# Designing a minibinder against a Clostridium YopX family protein

A histidine on a β-strand, with a tyrosine nearby and a short helix just beyond, marks the site studied here on a YopX family protein from Clostridium. The binder was a helical protein of 94 residues. Structures and binding effects were all computed, and none was measured.

Target sequence: MKAKDFTLKVVNEIEDNNFEILNFKPYMSYESFIGCILGGAEILRPTGITDVGGDMIYENYIIEVEELIGDKRKYKCIVQYNDSKARFEAKEIRKDMKYIHVFEILNSLCKLKIIGNIYQNPKLLK

Starting binder: SALERTIRSGERVASTEEAIEYLFGLGKFVLEAARSDDEEIRQVAEDHSPALLAAIRALKSGSATPEQAVEAVKEEFQRFLDRAEAIEERRKRQ

Folding the sequences together gives this model.
């Protein structure tokens, strides 16, 4: 990944539970970025993996997973980073159970499509 | 068991395409185990998935032949099966 193509995703809370995702590239204003960081804004880690549309998948994105084998099951996952294991994981969103998959396994075996993120699309978590 | 039959189907793999289908077939069981209600079974899926990933990568990059990729995971998934069965047997005795 070239530095000019790297986009930092910063979560900015505008009002109570009203979020925007700010995109900072290396060549853009440093002043706005520093202001967000000093205010405690969250930075989302890029996974290095793109979805079927070519868009980079980030931490706390919500993806639709379509399995390529068997019944071609479709389900939603939250992309999370597991600090203790130093890897990305995908947590299935289900009311009855919450399954966790190694993200790279899903990427190898499934089609992945970004459908939102946990900040702007909380209704996808239900 | 369906996993045991899938492991054995590796003996018939002759092409890269067949090897990929075989590895994806094993991947189905990794995904199913990750959905288990039993934390120990979920751990088995986690422990054995890296070998599957390595085989898929090696096959796609050309660094392994179909035969090498299948052999690399056959013993690993036999261990997967043996572990899952041992966990199930212990649960029956509790």
């Amino acid at each position: 990944m070239k530095a000019k193509d790297f986009t930092l995703k910063v979560v900015n809370e505008i009002e109570d539970n009203n979020f925007e995702i700010l995109n900072f590239k290396p060549y853009m204003s440093y002043e706005s970025f520093i202001g967000c960081i000093l205010g405690g804004a969250e930075i989302l880690r890029p996974t290095g993996i793109t979805d079927v549309g070519g868009d980079m998948i980030y931490e706390n994105y919500i993806i639709e997973v379509e399995e390529l084998i068997g019944d071609k099951r479709k389900y939603k996952c939250i992309v999370q980073y597991n600090d203790s294991k130093a890897r990305f994981e995908a947590k299935e969103i289900r009311k009855d159970m919450k399954y966790i998959h190694v993200f790279e396994i899903l990427n190898s075996l499934c089609k992945l499509k970004i459908i939102g993120n946990i900040y702007q699309n909380p209704k996808l978590l239900k | 068991s369906a996993l045991e039959r899938t492991i054995r189907s590796g003996e018939r793999v002759a092409s890269t395409e067949e090897a990929i289908e075989y590895l994806f077939g094993l991947g189905k069981f990794v995904l199913e185990a990750a959905r288990s209600d039993d934390e120990e079974i979920r751990q088995v899926a986690e422990d054995h998935s890296p070998a599957l990933l390595a085989a898929i990568r090696a096959l796609k990059s050309g660094s392994a032949t179909p035969e090498q990729a299948v052999e690399a995971v056959k013993e690993e998934f036999q261990r997967f099966l043996d572990r899952a069965e041992a966990i199930e047997e212990r649960r029956k005795r509790q």

At the start, the binder's second helix lay against target I69, L109 and H101, while its third helix met target E104, I105, K85 and R87. Each trial mutated the working design, meaning the best binder so far.

## Trial 1: S36->K, L53->Q

Carrying S36->K and L53->Q, the binder was predicted to attach about as firmly as before. Loop position 36 still only grazed target Y99, and glutamine at 53, in the third helix, rested on target E104 and I105 as leucine had. Binder R57 lost its salt bridge to target E104, while binder E39 and Q43 found target K85, perhaps compensating. Neither mutation was kept.

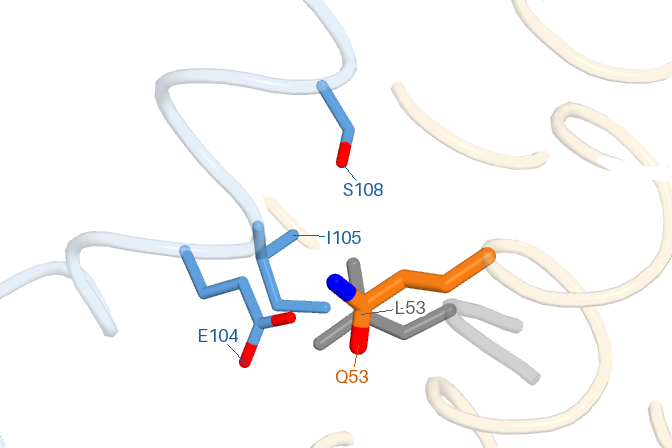
L53->Q beside target E104, I105 and S108, with the old side chain gray, the new one orange and target residues blue. Only one of the repeated predictions is pictured each time, with dashes for its possible hydrogen bonds; some don't hold up in repeat predictions, and the text doesn't count them.

## Trial 2: V30->Y

In summary, V30->Y was a predicted setback. The valine, in the second helix, had no steady target contact, and the tyrosine variant could not be placed with confidence. No lost contact explained this, and valine stayed.

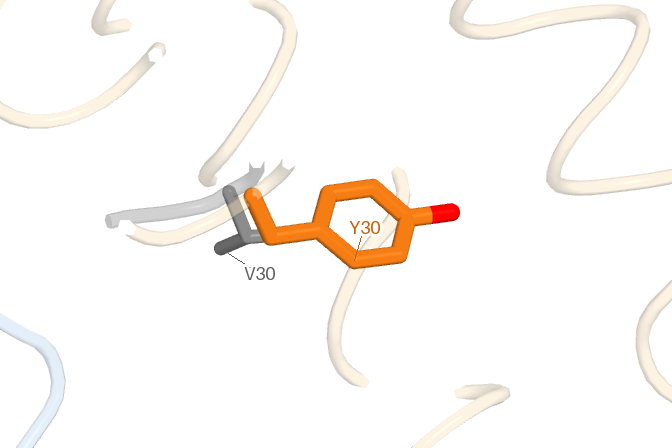
V30->Y, with no target residue close enough to draw.

## Trial 3: G10->L

On a quick pass, G10->L seemed neutral for predicted binding. Neither residue engaged the target from this spot in the first helix, although binder R35 slipped off target R73. The mutation was dropped.

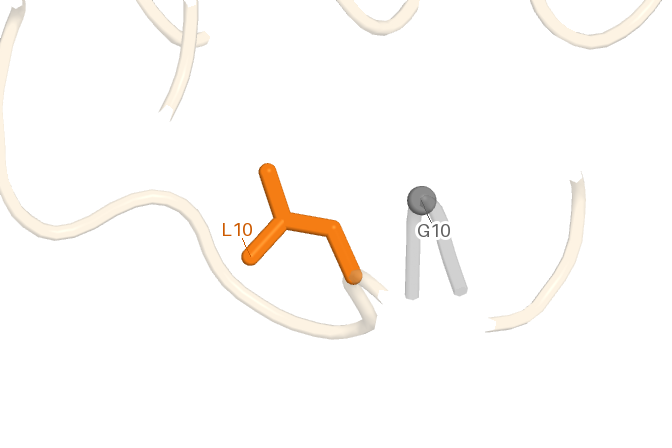
G10->L, with no target residue within drawing range.

## Trial 4: F24->K

The binder bearing F24->K was predicted to stick about as well as the working design. From the second helix, phenylalanine had covered target L68, I69 and L109. Lysine still reached the last two, probably through its long aliphatic stem, and binder L31 gained target I105. The ring appeared dispensable here, but the change was not adopted.

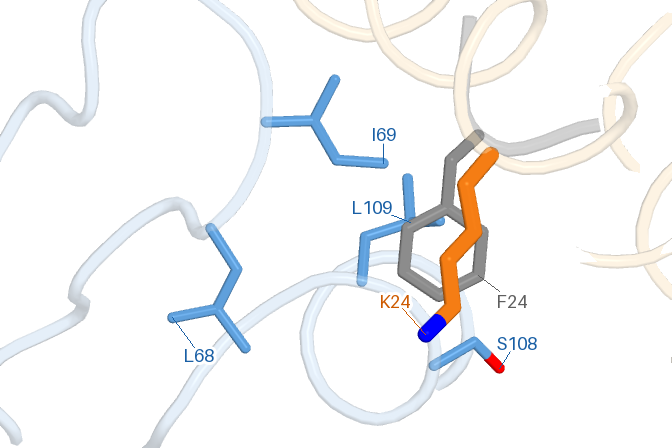
F24->K beside target L68, I69, S108 and L109.

## Trial 5: R35->P

The R35->P variant engaged the target far less strongly than the working design in the prediction, with no reliable pose. At the end of the second helix, arginine had formed salt bridges with target E67 and E92, hydrogen-bonded to Y75 and, through a backbone contact, to Y99, and lain against R73 and H101. Proline has neither the reach nor the charge for this, and may also have distorted the helix. Arginine stayed.

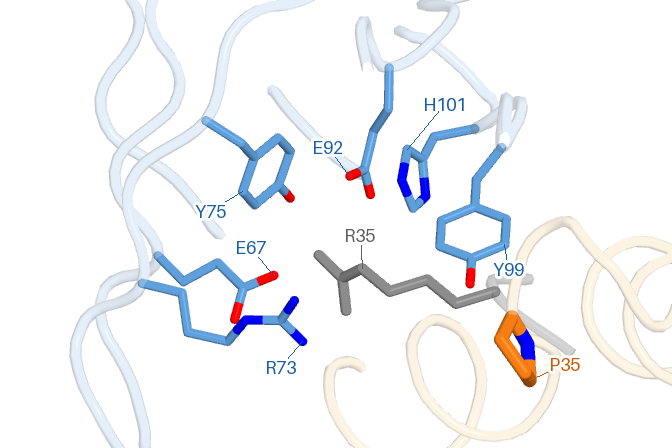
R35->P with target E67, R73, Y75, E92, Y99 and H101.

## Trial 6: F80->Y

With F80->Y, the binder was expected to attach more firmly. This fourth-helix position had no steady target contact with either ring, so the contacts did not explain the gain. The added hydroxyl may have acted within the binder. Y80 entered the working design.

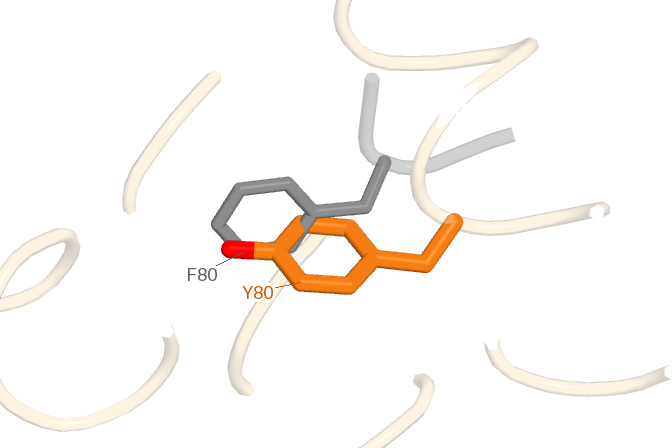
F80->Y, with no target residue near enough to show.

## Trial 7: F24->K, V30->Y, E88->L

Together, F24->K, V30->Y and E88->L amounted to a predicted setback. Lysine again gave up target L68. Binder V30 had by now settled against target I105, and tyrosine lost that contact, while position 88 in the fourth helix remained off the interface. Binder D37 gained a salt bridge to target K98. Earlier trials made the tyrosine a suspect, but all three mutations were discarded together.

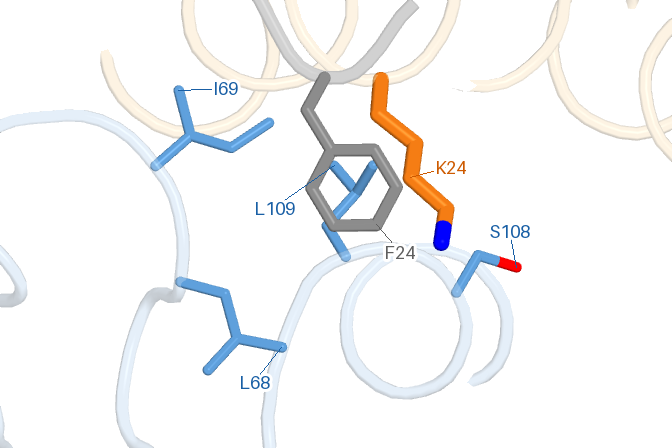
F24->K near target L68, I69, S108 and L109.

## Trial 8: V30->Y

Tried alone on the Y80 design, V30->Y seemed to hurt predicted binding badly. Valine had sat against target I105, whereas tyrosine gave no dependable pose. The larger ring may not have fitted with these neighbors, and it was rejected.

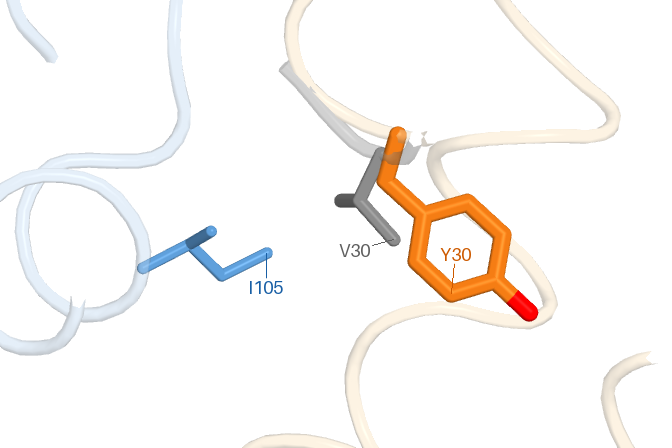
V30->Y beside target I105.

## Trial 9: V30->Y, A34->V, E46->D

The binder bearing V30->Y, A34->V and E46->D was predicted to stick better than the working design. Y30 now lay on target I105 and hydrogen-bonded to the backbone of target V102. Valine at 34, in the second helix, rested on target H101 as alanine had. Aspartate at 46, in the third helix, preserved the salt bridges to target K85 and R87 but no longer touched V102.

The shorter acid may have made room for the tyrosine near target V102, though neither D46 nor V34 was tested alone. Elsewhere, binder K28 and L31 gained target G70 and I69 respectively, binder F24 left target L109, and binder R35 lost its bonds to target E67 and Y75. All three mutations were carried forward.

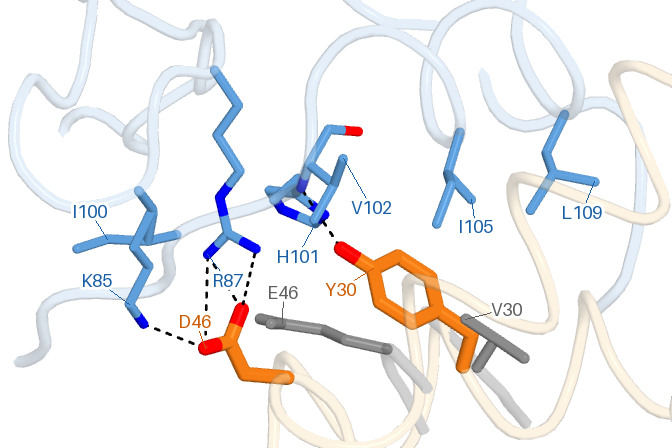
E46->D and V30->Y among target K85, R87, H101, V102 and I105.

## Trial 10: K28->F, V34->I, S36->D

The variant with K28->F, V34->I and S36->D was predicted to engage the target far more weakly. Binder K28, in the second helix, had touched target G70, V34 had met target H101, and S36 had brushed target Y99. Extra bulk at 28 or 34, or the new negative charge, could have been responsible, but there was no trustworthy pose to tell which. None was kept.

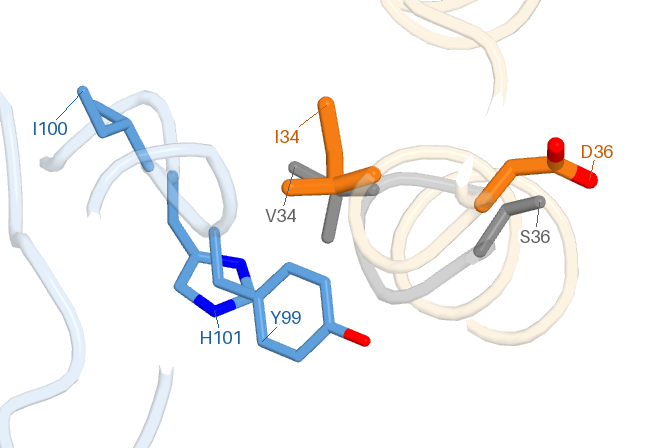
V34->I and S36->D near target Y99, I100 and H101.

## Trial 11: F24->W, R42->Y

Carrying F24->W and R42->Y, the binder was predicted to attach much less firmly, and its placement was uncertain. F24 had only skimmed target I69, while R42, in the third helix, had leaned on target Y99. Tryptophan may have been too large, or tyrosine a poor substitute for a flexible, charged arginine. Both were dropped.

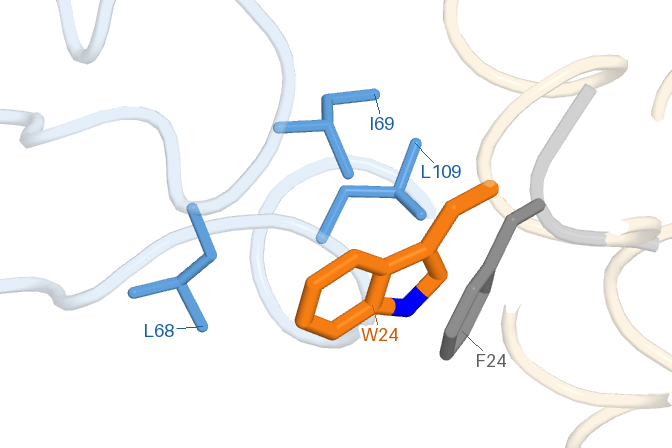
F24->W beside target L68, I69 and L109.

## Trial 12: K28->E, R35->W

The pair K28->E and R35->W came out as a large predicted setback, without a reliable pose. The first reversed the charge beside target G70. The second removed the salt bridge to target E92 and put a rigid ring where arginine had fitted among target R73, Y75, Y99 and H101. Losing arginine was a plausible cause, given trial 5, but was not isolated here. Neither was retained.

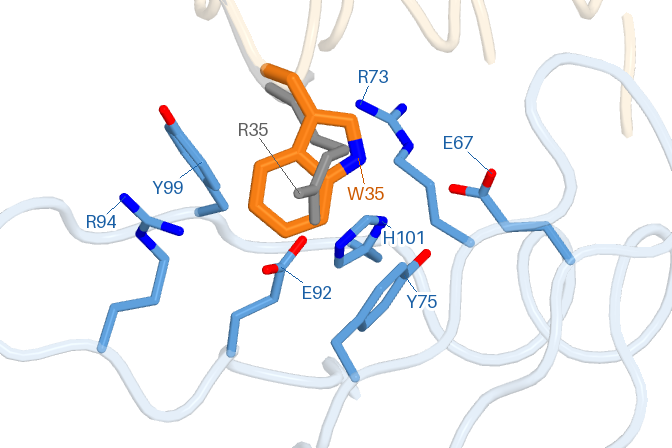
R35->W with target E67, R73, Y75, E92, R94, Y99 and H101.

## Trial 13: G10->L

On this working design, G10->L seemed to leave predicted binding about unchanged. Position 10 still made no steady contact. Binder R42 picked up a hydrogen bond to the backbone of target K98, while binder R35 lost its backbone bond with target Y99. Glycine stayed.

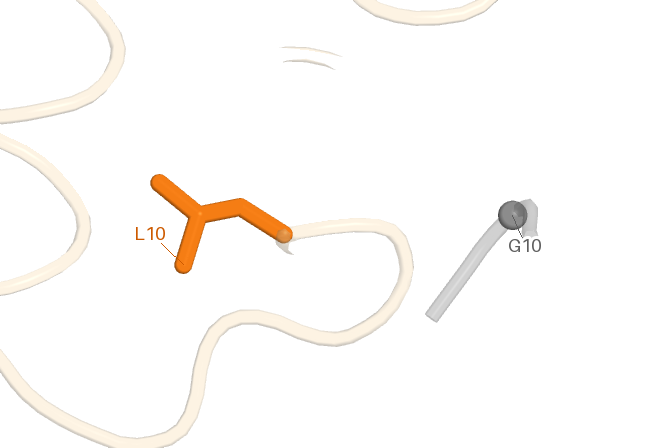
G10->L, with no target residue close enough to appear.

## Trial 14: F24->A, D37->N, I56->E

The binder bearing F24->A, D37->N and I56->E was predicted to stick far worse than the working design. Alanine at 24 made only glancing contacts with target I69 and L109. Asparagine at loop position 37 lost the hydrogen bond to target Y99. In the third helix, isoleucine had covered target I105 and S108, but glutamate scarcely reached S108. A charge suits a nonpolar surface poorly, though the lost hydrogen bond may also have mattered. The set was rejected.

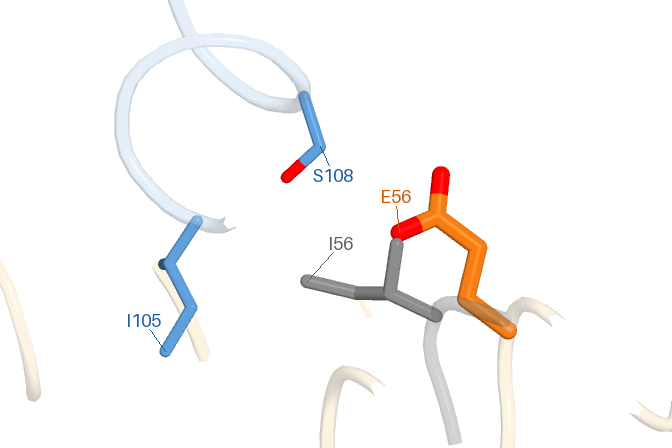
I56->E beside target I105 and S108.

## Trial 15: K28->L

The K28->L variant engaged the target far less strongly than the working design, according to the prediction. Lysine had rested on target G70, and the leucine variant had no dependable pose. That modest contact hardly explained so large a drop. The mutation was not kept.

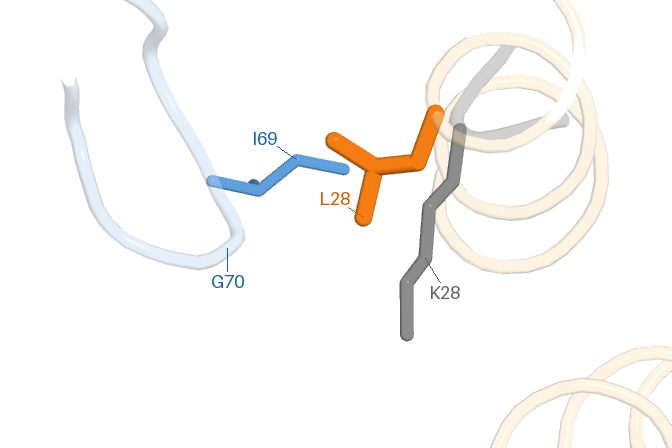
K28->L near target I69 and G70.

## Trial 16: L52->S

With L52->S, the binder was expected to attach much less firmly and could not be positioned confidently. Leucine had reached from the third helix onto target I105. Small, polar serine probably left a gap in the nonpolar packing there, so leucine stayed.

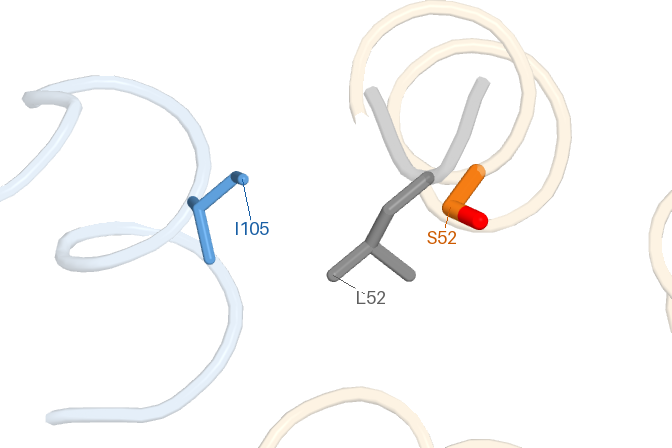
L52->S beside target I105.

## Trial 17: D37->L, R42->N, K60->V

Overall, D37->L, R42->N and K60->V were a large predicted setback, with no reliable pose. Binder D37 had hydrogen-bonded to target Y99, R42 had lain against the same tyrosine, and K60, in the third helix, had hydrogen-bonded to target S108. Leucine and valine side chains cannot form such bonds, and asparagine lacks arginine's reach. The losses could not be separated, and all three mutations were dropped.

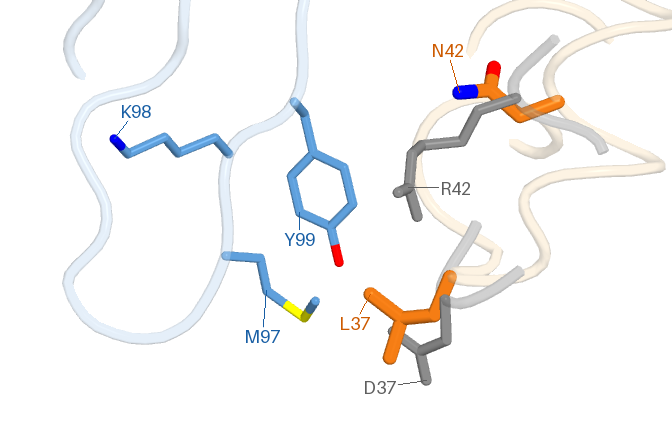
D37->L and R42->N near target M97, K98 and Y99.

## Trial 18: K28->L, H48->S

In combination, K28->L and H48->S seemed to help predicted binding. Position 28 moved from target G70 onto I69, a natural partner for leucine. Position 48, in the third helix, had no steady target contact as histidine or serine. Since L28 alone had fared badly, S48 apparently let it work, by a route the contacts did not reveal. Both mutations were kept.

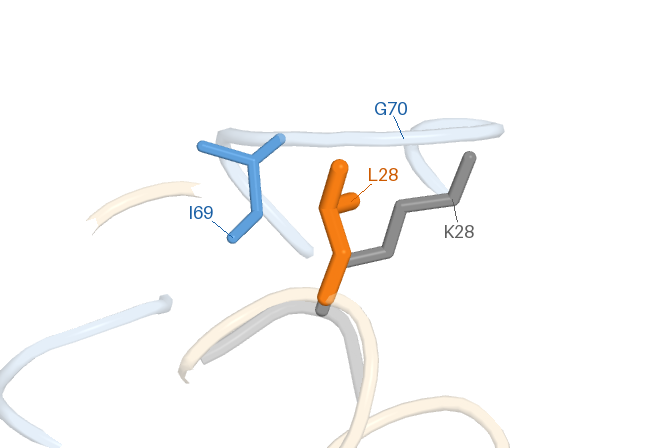
K28->L beside target I69 and G70.

## The final design

The best design came from trial 18 and carried K28->L, V30->Y, A34->V, E46->D, H48->S and F80->Y. Its modelled interface was confident, and it was predicted to bind far better than the starting binder.

Final binder: SALERTIRSGERVASTEEAIEYLFGLGLFYLEAVRSDDEEIRQVADDSSPALLAAIRALKSGSATPEQAVEAVKEEFQRYLDRAEAIEERRKRQ

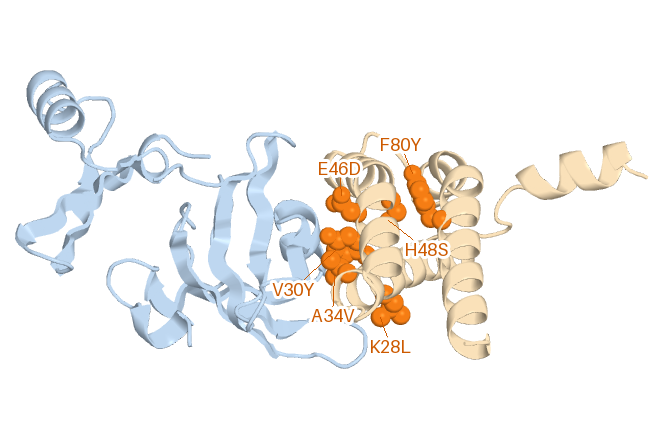
The final complex, with the target pale blue, the binder pale orange and side chains that differ from the start as orange spheres.

## What this target wants

The predictions favored nonpolar cover for target I105, supplied by binder Y30, L52, L53 and I56, and leucines at 28 and 31 against target I69. On the strands, they favored arginine at 35 to reach target E92 and Y99, valine at 34 against target H101, and an acid at 46 facing target K85 and R87. Binder D37 and R42 met target Y99, while binder R57 and K60 made polar links to target E104 and S108.

The clearest substitutions to avoid were proline at 35 and serine at 52. Tryptophan at 35, glutamate at 56 and replacements at 37, 42 or 60 were suspect, but were only tried in combinations. Positions 10 and 53 seemed more forgiving. Context mattered as well: the predictions favored Y30 only alongside V34 and D46, and L28 only alongside S48, while Y80 helped without any steady contact with the target.